# Reading a nanobody interface: what a DUF1439 protein favors in a binder

The target is a DUF1439 domain-containing protein from Burkholderiales, a family named for a domain of unknown function. The binder is a nanobody, a single antibody domain that makes contact mainly through three loops, CDR1, CDR2 and CDR3. Both structures and outcomes here are computed, not measured: a structure prediction model supplies them, and real binding may differ.

Target sequence: MRMWLAMVALGLLLGCSPEYNWRQMDVAGGMVQALFPDRPDVVRRTLKFAGQDVDFTMTAATVNGAVFAVGYAKLPEALVRDKAGRVRMGQTVVASFYQNLGIDVPDQLPAFGRPFDITGRPDGKKTMRLRAVTWVLPHALVEGIVTARADEFPESQANEFLQGLKAGDQ

Starting binder sequence: QVQLQESGGGLVEAGGSLRLSCLGSGLSFIFKTMGWFRQAPGKEREFVASIDLFRDRTNYADSVKGRFTISRDNAKNTVYLQMSSLKPEDTAVYYCAGINLLGALVWGQGTQVTVSS

Modelled complex:
Amino acid sequence: MRMWLAMVALGLLLGCSPEYNWRQMDVAGGMVQALFPDRPDVVRRTLKFAGQDVDFTMTAATVNGAVFAVGYAKLPEALVRDKAGRVRMGQTVVASFYQNLGIDVPDQLPAFGRPFDITGRPDGKKTMRLRAVTWVLPHALVEGIVTARADEFPESQANEFLQGLKAGDQ
Amino acid sequence: QVQLQESGGGLVEAGGSLRLSCLGSGLSFIFKTMGWFRQAPGKEREFVASIDLFRDRTNYADSVKGRFTISRDNAKNTVYLQMSSLKPEDTAVYYCAGINLLGALVWGQGTQVTVSS
């Protein structure tokens, strides 16, 4: 009995290989501090919203089929001065998560600043799960997202990633 | 809502060149992979080329290797297909497609390419 328990315990230790290489990083030119589970890649582009050019940076890492991403939209001055416009932009972003997963947009959207989950079949075949949080700041819109197959969703790593996001002091 | 819009199709003589463009739009999701497919009359839609927008890795169908080049301009949110040494068998409707970070597959409406002999 003790040898069997020791072999099980040893097997658990050997099975704990570090697939996650957690790193604290400054992303989006230092505007966001994030704790990534591996070295991310960066894409920058200009998007249009309400006739305004919005500078957008997406920083993402993939680990074991799960994508961990931070999106940072630097707001143009017109939106910095327009709180209702910023809120509408944030609502559009949250609604797009539902649309991209093939789910009807709910009448009441999840609140900004709080994590929420969506499960859907974006291609009609694979069931995918998203955990996301969106912040609407005076000068920026920030999104944290984790996506994976629903049956392989990394619960604790997703929580650690999203809880570790810091967007300036806001 | 994310949308894809192709342009640059048309009529061209064999041996000629054409450049297709695909403009993507959307607020919160960047396409992870974008690419081109084509469908000739009476045939199934077939893969042409793809590009991974984070790692810049490209892939080509054997029938177009050395003749077609896929590229991107992230600032313009655009992917290009440069087609050279065109042959009559390249005649098809060319579709832009993208897979976003959530795994959703999005198609454009297609642009006709016709290569005359």

Residues are numbered sequentially along each chain, not by an antibody scheme. In the starting model, CDR1 lies across a target helix and neighboring strands: the binder's Leu27 meets target Phe49 and Met89, Ser28 and Phe29 reach the helix around Ser96, and Ile30 sits among Val43, Arg45, Phe56 and Met58. In CDR2, Phe54 covers target Asp41, Val43, Met58 and Ala60, while Arg55 forms a salt bridge with Asp41. In CDR3, Leu101 and Leu102 bridge the strands and the helix.

Each step modifies the parent sequence, the best design so far. A variant becomes the new parent only if it is predicted to bind better.

## Step 1: G26A, L27F and L53P

In CDR1, Gly26 lies close to target Leu47, and Leu27 rests on target Phe49 and Met89. In CDR2, Leu53 makes slight contact with target Val43. Is the variant with all three substitutions a predicted improvement over the parent sequence?

Result: No, it is a predicted step backward, and the parent stays. The model gives no reliable placement for the new side chains, so their contacts cannot be compared. Proline restricts the backbone and may disturb CDR2, but the three effects cannot be separated.

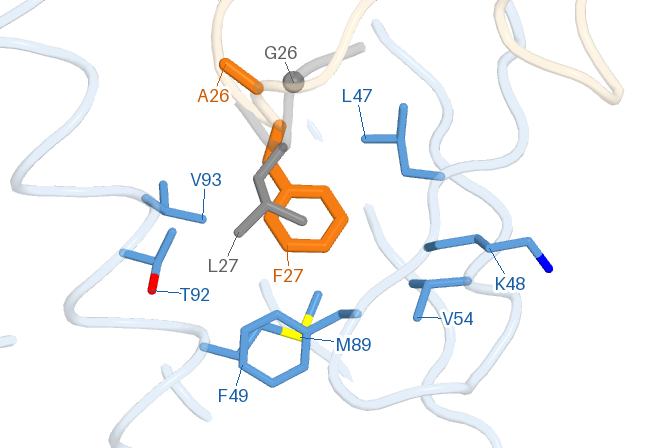
Close-up of L27F and G26A, with old side chains in gray, new ones in orange and target residues, including Phe49, Met89 and Val93, in blue. In every panel, a dashed line is a polar contact in that particular model; the text goes by what most predictions agree on, which may be fewer bonds.

## Step 2: F54V

Phe54, in CDR2, packs against target Asp41, Val43, Met58 and Ala60. Does the F54V variant retain less predicted affinity for the target than the parent sequence?

Result: Yes, it is expected to retain less, so Phe54 stays. The modelled pose is too uncertain to show what Val54 touches. A likely reason is size: valine is greasy too, but it is smaller and has no aromatic ring to cover the same surface.

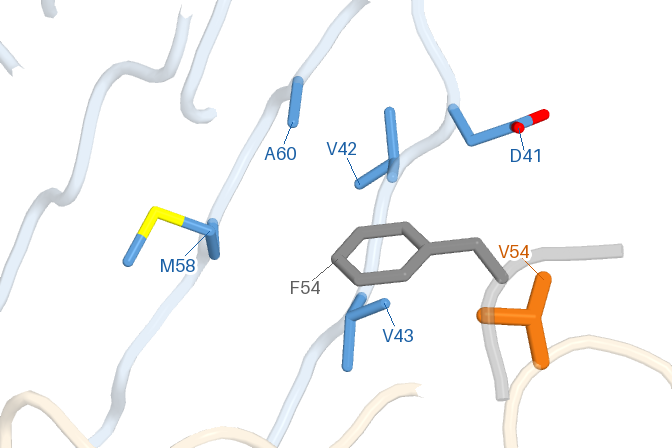
Close-up of F54V, with target residues Asp41, Val42, Val43, Met58 and Ala60.

## Step 3: S28Y, F29V and L102Y

Two substitutions fall in CDR1. Ser28 touches target Val93 and hydrogen-bonds to Ser96, while Phe29 packs on target Ser96, Phe97 and Asn100. The third is in CDR3, where Leu102 contacts target Phe97, Asn100, Leu130 and Thr147. Is predicted binding lower or higher after the three changes?

Result: Higher, by a large predicted margin, and this variant becomes the parent sequence. Tyr28 now packs on target Phe56, Val93, Phe97 and Glu143. Val29 makes a backbone hydrogen bond to target Arg45, and Tyr102 covers target Phe97, Asn100, Leu101 and Leu130. The two large aromatic rings probably help, though the step cannot show which substitution matters most.

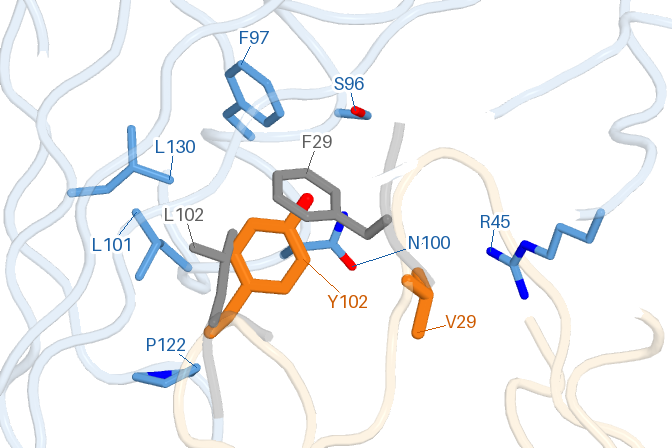
Close-up of L102Y and F29V, with target residues including Arg45, Phe97, Asn100 and Leu130.

## Step 4: Y28S, L53I and Y102L

This variant restores the original residues at 28 and 102, giving up the tyrosine contacts just described, and keeps Val29. It also changes Leu53, which lies near target Asp41 and Val43. Is it a predicted improvement over the parent sequence?

Result: No, it is predicted to be a large step backward, and the parent is kept. Ser28 keeps only a hydrogen bond to target Ser96, and Leu102 reaches just Asn100 and Thr147. Ile53 still makes only slight contact. Losing two aromatic side chains is a plausible cause, but their shares remain unknown.

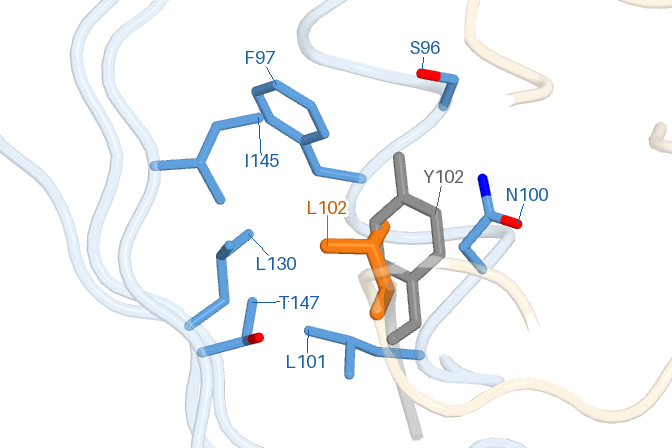
Close-up of Y102L, with target residues including Phe97, Asn100, Leu130 and Thr147.

## Step 5: L101I

Leu101, in CDR3, packs on target Met58, Val67 and Ile145, and its backbone hydrogen-bonds to target Thr147. Does the L101I variant retain less predicted affinity than the parent sequence?

Result: No, it is predicted to hold more, and Ile101 joins the parent sequence. Ile101 keeps Met58 and the backbone hydrogen bond but loses its packing on Val67 and Ile145. The binder's Leu27 gains contact with target Ser96. Fewer direct contacts alongside a better prediction means the contacts do not explain this gain.

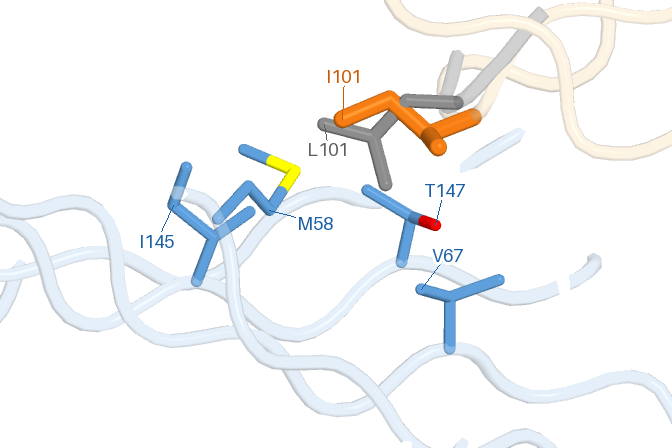
Close-up of L101I, with target residues Met58, Val67, Ile145 and Thr147.

## Step 6: L27G, R55D and Y102S

Leu27 now packs on target Thr92, Val93 and Ser96, with a backbone hydrogen bond to Asn100. Arg55, in CDR2, lies near target Arg39 and Asp41. Tyr102 still covers target Phe97, Asn100, Leu101 and Leu130. After these three substitutions, is predicted binding lower or higher?

Result: Lower, and by a wide predicted margin; the parent is unchanged. Gly27 has no steady contact, Asp55 sits weakly near target Asp41, and Ser102 only grazes its surroundings. The binder's Leu105 also loses a backbone hydrogen bond to target Asp123. The shared loss of side-chain bulk probably contributes, but no single substitution can be blamed.

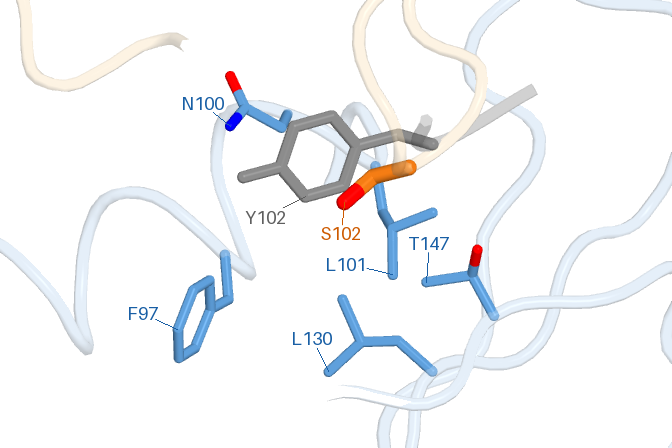
Close-up of Y102S, with target residues Phe97, Asn100, Leu101, Leu130 and Thr147.

## Step 7: L27F, Y28F and I101R

Leu27 rests on the target helix at Thr92, Val93 and Ser96. Tyr28 packs on target Phe56, Val93, Phe97, Glu143 and Ile145, and Ile101 on target Met58. Is the variant a predicted improvement over the parent sequence?

Result: No, it is predicted to be much worse, so none of the three is kept. The model cannot place the new side chains with confidence. Arginine's charge may suit the greasy surroundings of position 101 poorly, but this combination does not isolate that effect.

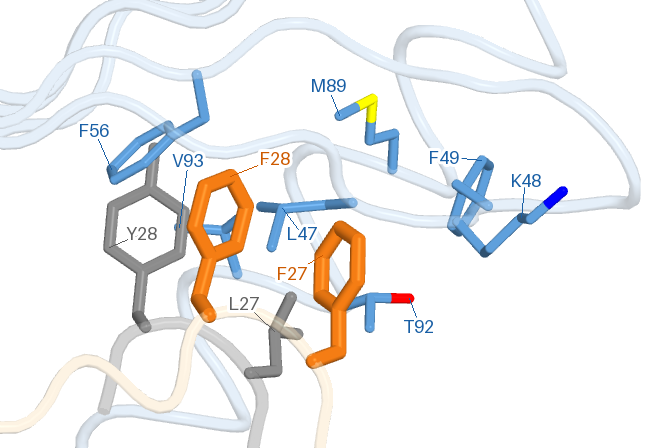
Close-up of Y28F and L27F, with target residues including Phe49, Phe56, Met89 and Val93.

## Step 8: Y102M, G103E and L105V

All three positions are in CDR3. Tyr102 packs on target Phe97, Asn100, Leu101 and Leu130; Gly103 passes near target Lys126 and Met128; Leu105 makes a backbone hydrogen bond to target Asp123. Does this variant retain less predicted affinity than the parent sequence?

Result: Yes, it is predicted to retain less, and the parent stands. Glu103 gains a salt bridge with target Lys126, as opposite charges allow. However, Met102 loses Leu101, Val105 has no steady contact, and the binder's Ala104 no longer packs on target Pro122. The new salt bridge does not offset the variant's overall predicted loss.

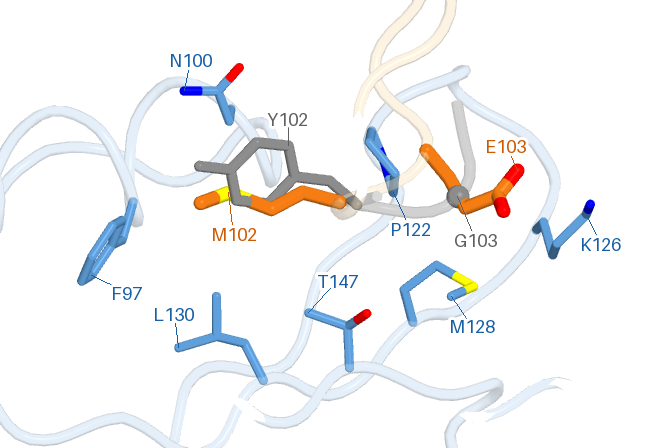
Close-up of Y102M and G103E, with target residues including Phe97, Asn100, Lys126 and Met128.

## Step 9: Y28F, I30W and Y102N

Tyr28 and Tyr102 hold the target contacts already described, while Ile30, also in CDR1, packs on target Phe56 and Met58. Is predicted binding lower or higher after these substitutions?

Result: Lower, so the parent sequence is retained. Phe28 shifts to target Leu47, Phe56, Met89, Thr92, Val93 and Ser96, while Leu27 loses its packing on the last three. Trp30 adds Val43 and Arg45. Asn102 keeps Leu101 and hydrogen-bonds to Thr147, but loses Phe97, Asn100 and Leu130. Phe28 seems to displace Leu27 rather than add to it, though the overall loss cannot be assigned to one change.

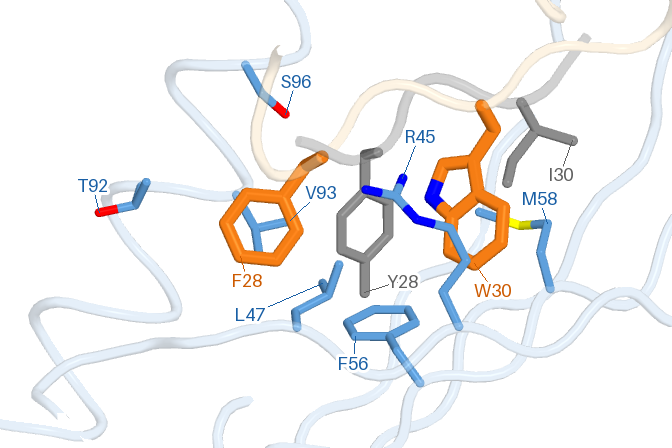
Close-up of Y28F and I30W, with target residues including Arg45, Phe56, Met58 and Val93.

## Step 10: Y102L

Here Tyr102 changes alone, with its packing on target Phe97, Asn100, Leu101 and Leu130 at stake. Is the Y102L variant a predicted improvement over the parent sequence?

Result: No, it is a large predicted step backward, and Tyr102 remains. Leu102 keeps Phe97 and Asn100 but loses Leu101 and Leu130. The backbone hydrogen bond from the binder's Leu105 to target Asp123 also disappears. Leucine is greasy but lacks tyrosine's aromatic ring and hydroxyl, which probably matters here.

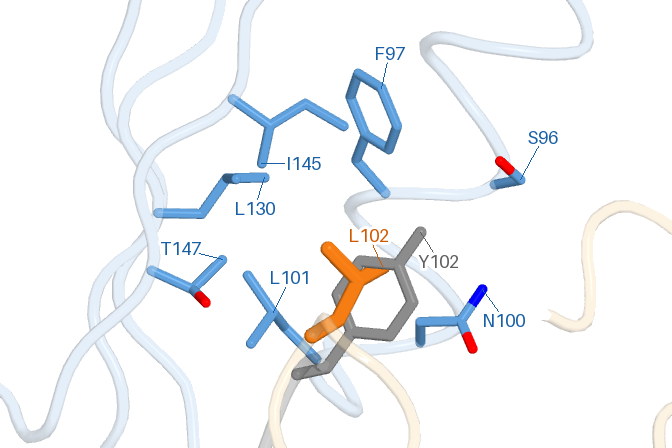
Close-up of Y102L, with target residues including Phe97, Asn100, Leu101 and Leu130.

## Step 11: R57T

Arg57, in CDR2, has no steady contact with the target. Does the R57T variant retain less predicted affinity than the parent sequence?

Result: No, it is expected to hold more, and Thr57 is carried forward. Thr57 does not touch the target either. Nearby, the binder's Phe54 gains packing on target Val42, while Leu27 loses Val93. These small shifts do not clearly explain the gain.

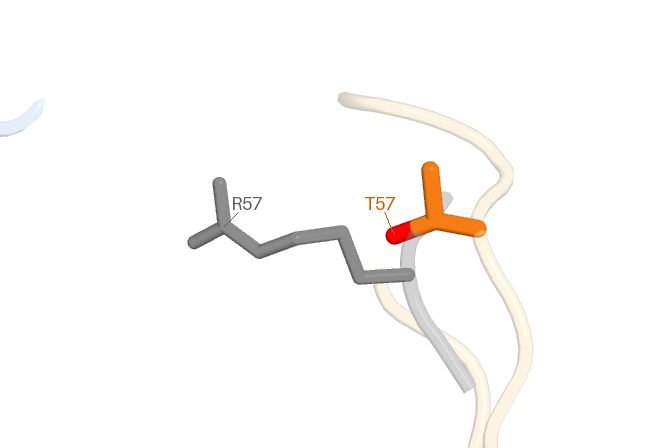
Close-up of R57T, with no target residue close enough to be drawn.

## Step 12: K32L

Lys32, at the end of CDR1, packs on target Val67. Is predicted binding lower or higher after K32L?

Result: Higher, so Leu32 enters the parent sequence. Leu32 packs on the same Val67. The partner is unchanged, but an uncharged, greasy side chain probably suits valine better than lysine does.

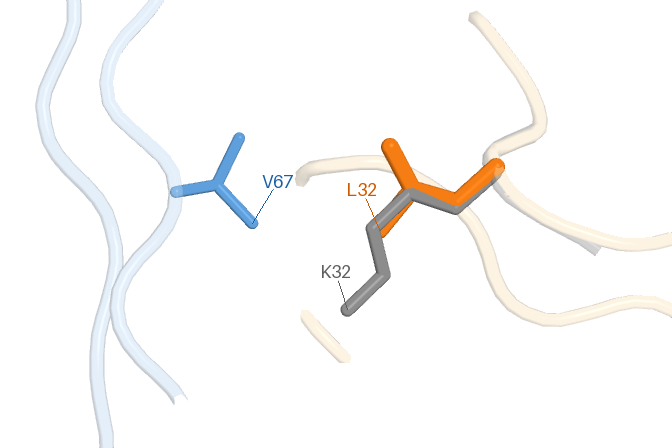
Close-up of K32L, with target residue Val67.

## Step 13: Y102H

Tyr102 now hydrogen-bonds to target Asn100 as well as packing on Phe97, Asn100, Leu101 and Leu130. Histidine is also aromatic and polar. Is the Y102H variant a predicted improvement over the parent sequence?

Result: No, it is predicted to be far worse, and tyrosine stays. His102 keeps the hydrogen bond and most of the packing but loses Leu101. The binder's Tyr28 loses target Met58, and Leu105 loses its backbone hydrogen bond to Asp123. Histidine's smaller side chain may fill the site less completely.

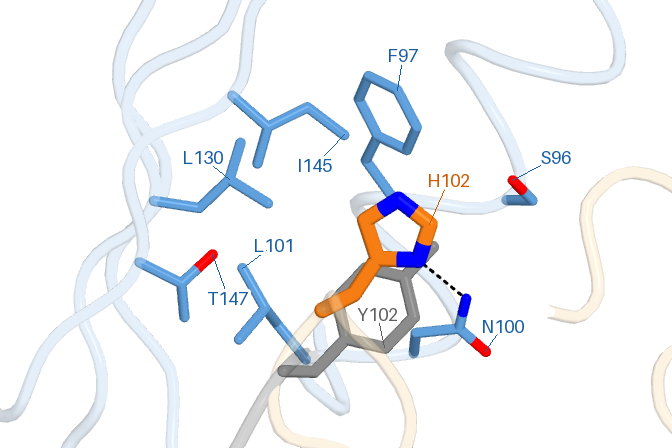
Close-up of Y102H, with target residues including Phe97, Asn100, Leu101 and Leu130.

## Step 14: L105E

Leu105, late in CDR3, makes a backbone hydrogen bond to target Asp123. Does the L105E variant retain less predicted affinity than the parent sequence?

Result: No, it is predicted to retain about the same, and the parent keeps Leu105. Glu105 makes the same hydrogen bond. Because the backbone provides it, the bond can survive a change of side chain.

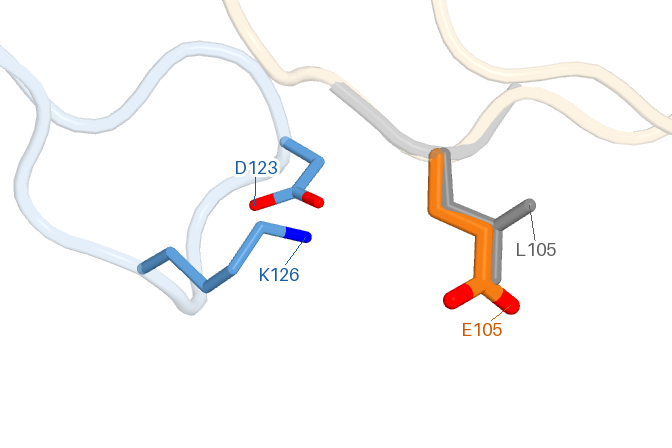
Close-up of L105E, with target residues Asp123 and Lys126.

## Step 15: I101S

Ile101 packs on target Met58 and makes a backbone hydrogen bond to target Thr147. Is predicted binding lower or higher after I101S?

Result: Lower, by a large predicted margin, so Ile101 stays. Ser101 only skims target Val67 and Thr147, losing both the Met58 packing and the hydrogen bond. Serine is small and polar, a likely poor replacement for a greasy side chain here.

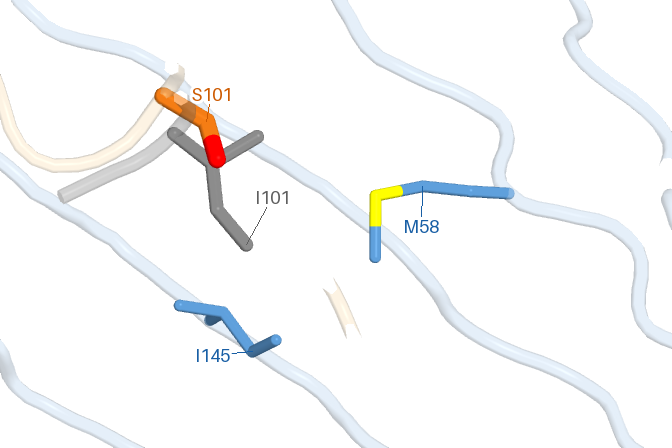
Close-up of I101S, with target residues Met58 and Ile145.

## Step 16: F54Y

Phe54 packs on target Asp41, Val42, Val43, Met58 and Ala60. Tyrosine keeps the ring and adds a hydroxyl. Is the F54Y variant a predicted improvement over the parent sequence?

Result: No, it is predicted to be far worse, and Phe54 is kept. Tyr54 packs only on Asp41, and the binder's Val29 loses its backbone hydrogen bond to target Arg45. The added polar group probably fits poorly among the greasy residues that phenylalanine covers.

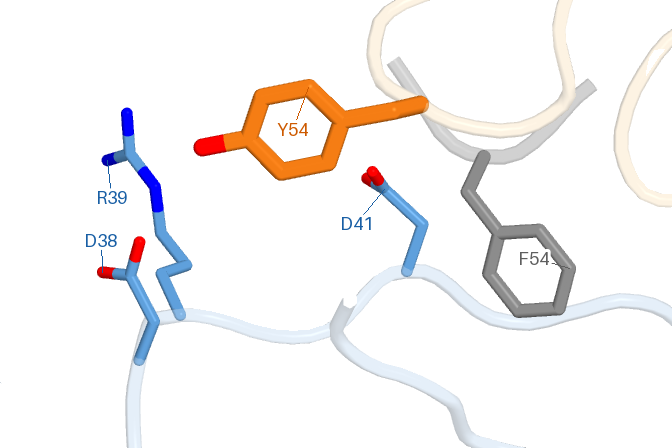
Close-up of F54Y, with the old binder laid onto the new pose and target residues Asp38, Arg39 and Asp41.

## The best design and what the target wants

The best design is the parent sequence left after step 16. It differs from the start by S28Y, F29V, K32L, R57T, L101I and L102Y, and is predicted to bind far better, with a confidently modelled interface.

Final binder sequence: QVQLQESGGGLVEAGGSLRLSCLGSGLYVIFLTMGWFRQAPGKEREFVASIDLFRDTTNYADSVKGRFTISRDNAKNTVYLQMSSLKPEDTAVYYCAGINIYGALVWGQGTQVTVSS

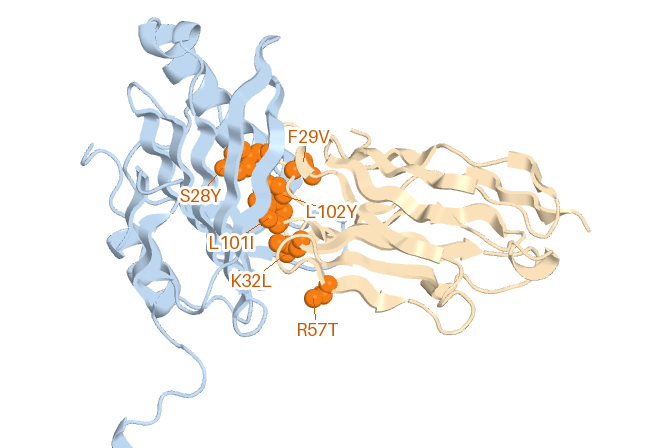
The whole final complex, with the target in pale blue, the binder in pale orange and the side chains that differ from the start as orange spheres.

The predictions favor a binder that covers a mostly greasy surface with well-fitted side chains. Position 102 calls for tyrosine, which packs against target Phe97, Asn100, Leu101 and Leu130; leucine and histidine each fare far worse alone, and serine, methionine and asparagine appear only in losing combinations. Position 54 favors phenylalanine: valine seems too small and tyrosine too polar. Position 101 favors isoleucine over leucine, and especially over serine.

In CDR1, leucine at 32 suits target Val67 better than lysine. Tyrosine at 28 looks valuable for its broad contacts, and leucine at 27 and isoleucine at 30 are worth keeping, but these three were tested only alongside other changes. Valine at 29 is likewise part of a winning group, not a proven gain by itself. Position 105 tolerates glutamate, as its contact comes from the backbone. Threonine at 57 is favored for reasons the contacts do not show.

What to avoid is shrinking the side chains at 54, 101 and 102, or placing polar groups against the greasy patch at 54 and 101. Nor is a new contact enough by itself: the salt bridge from Glu103 and the wider reach of Trp30 both came in variants predicted to bind worse.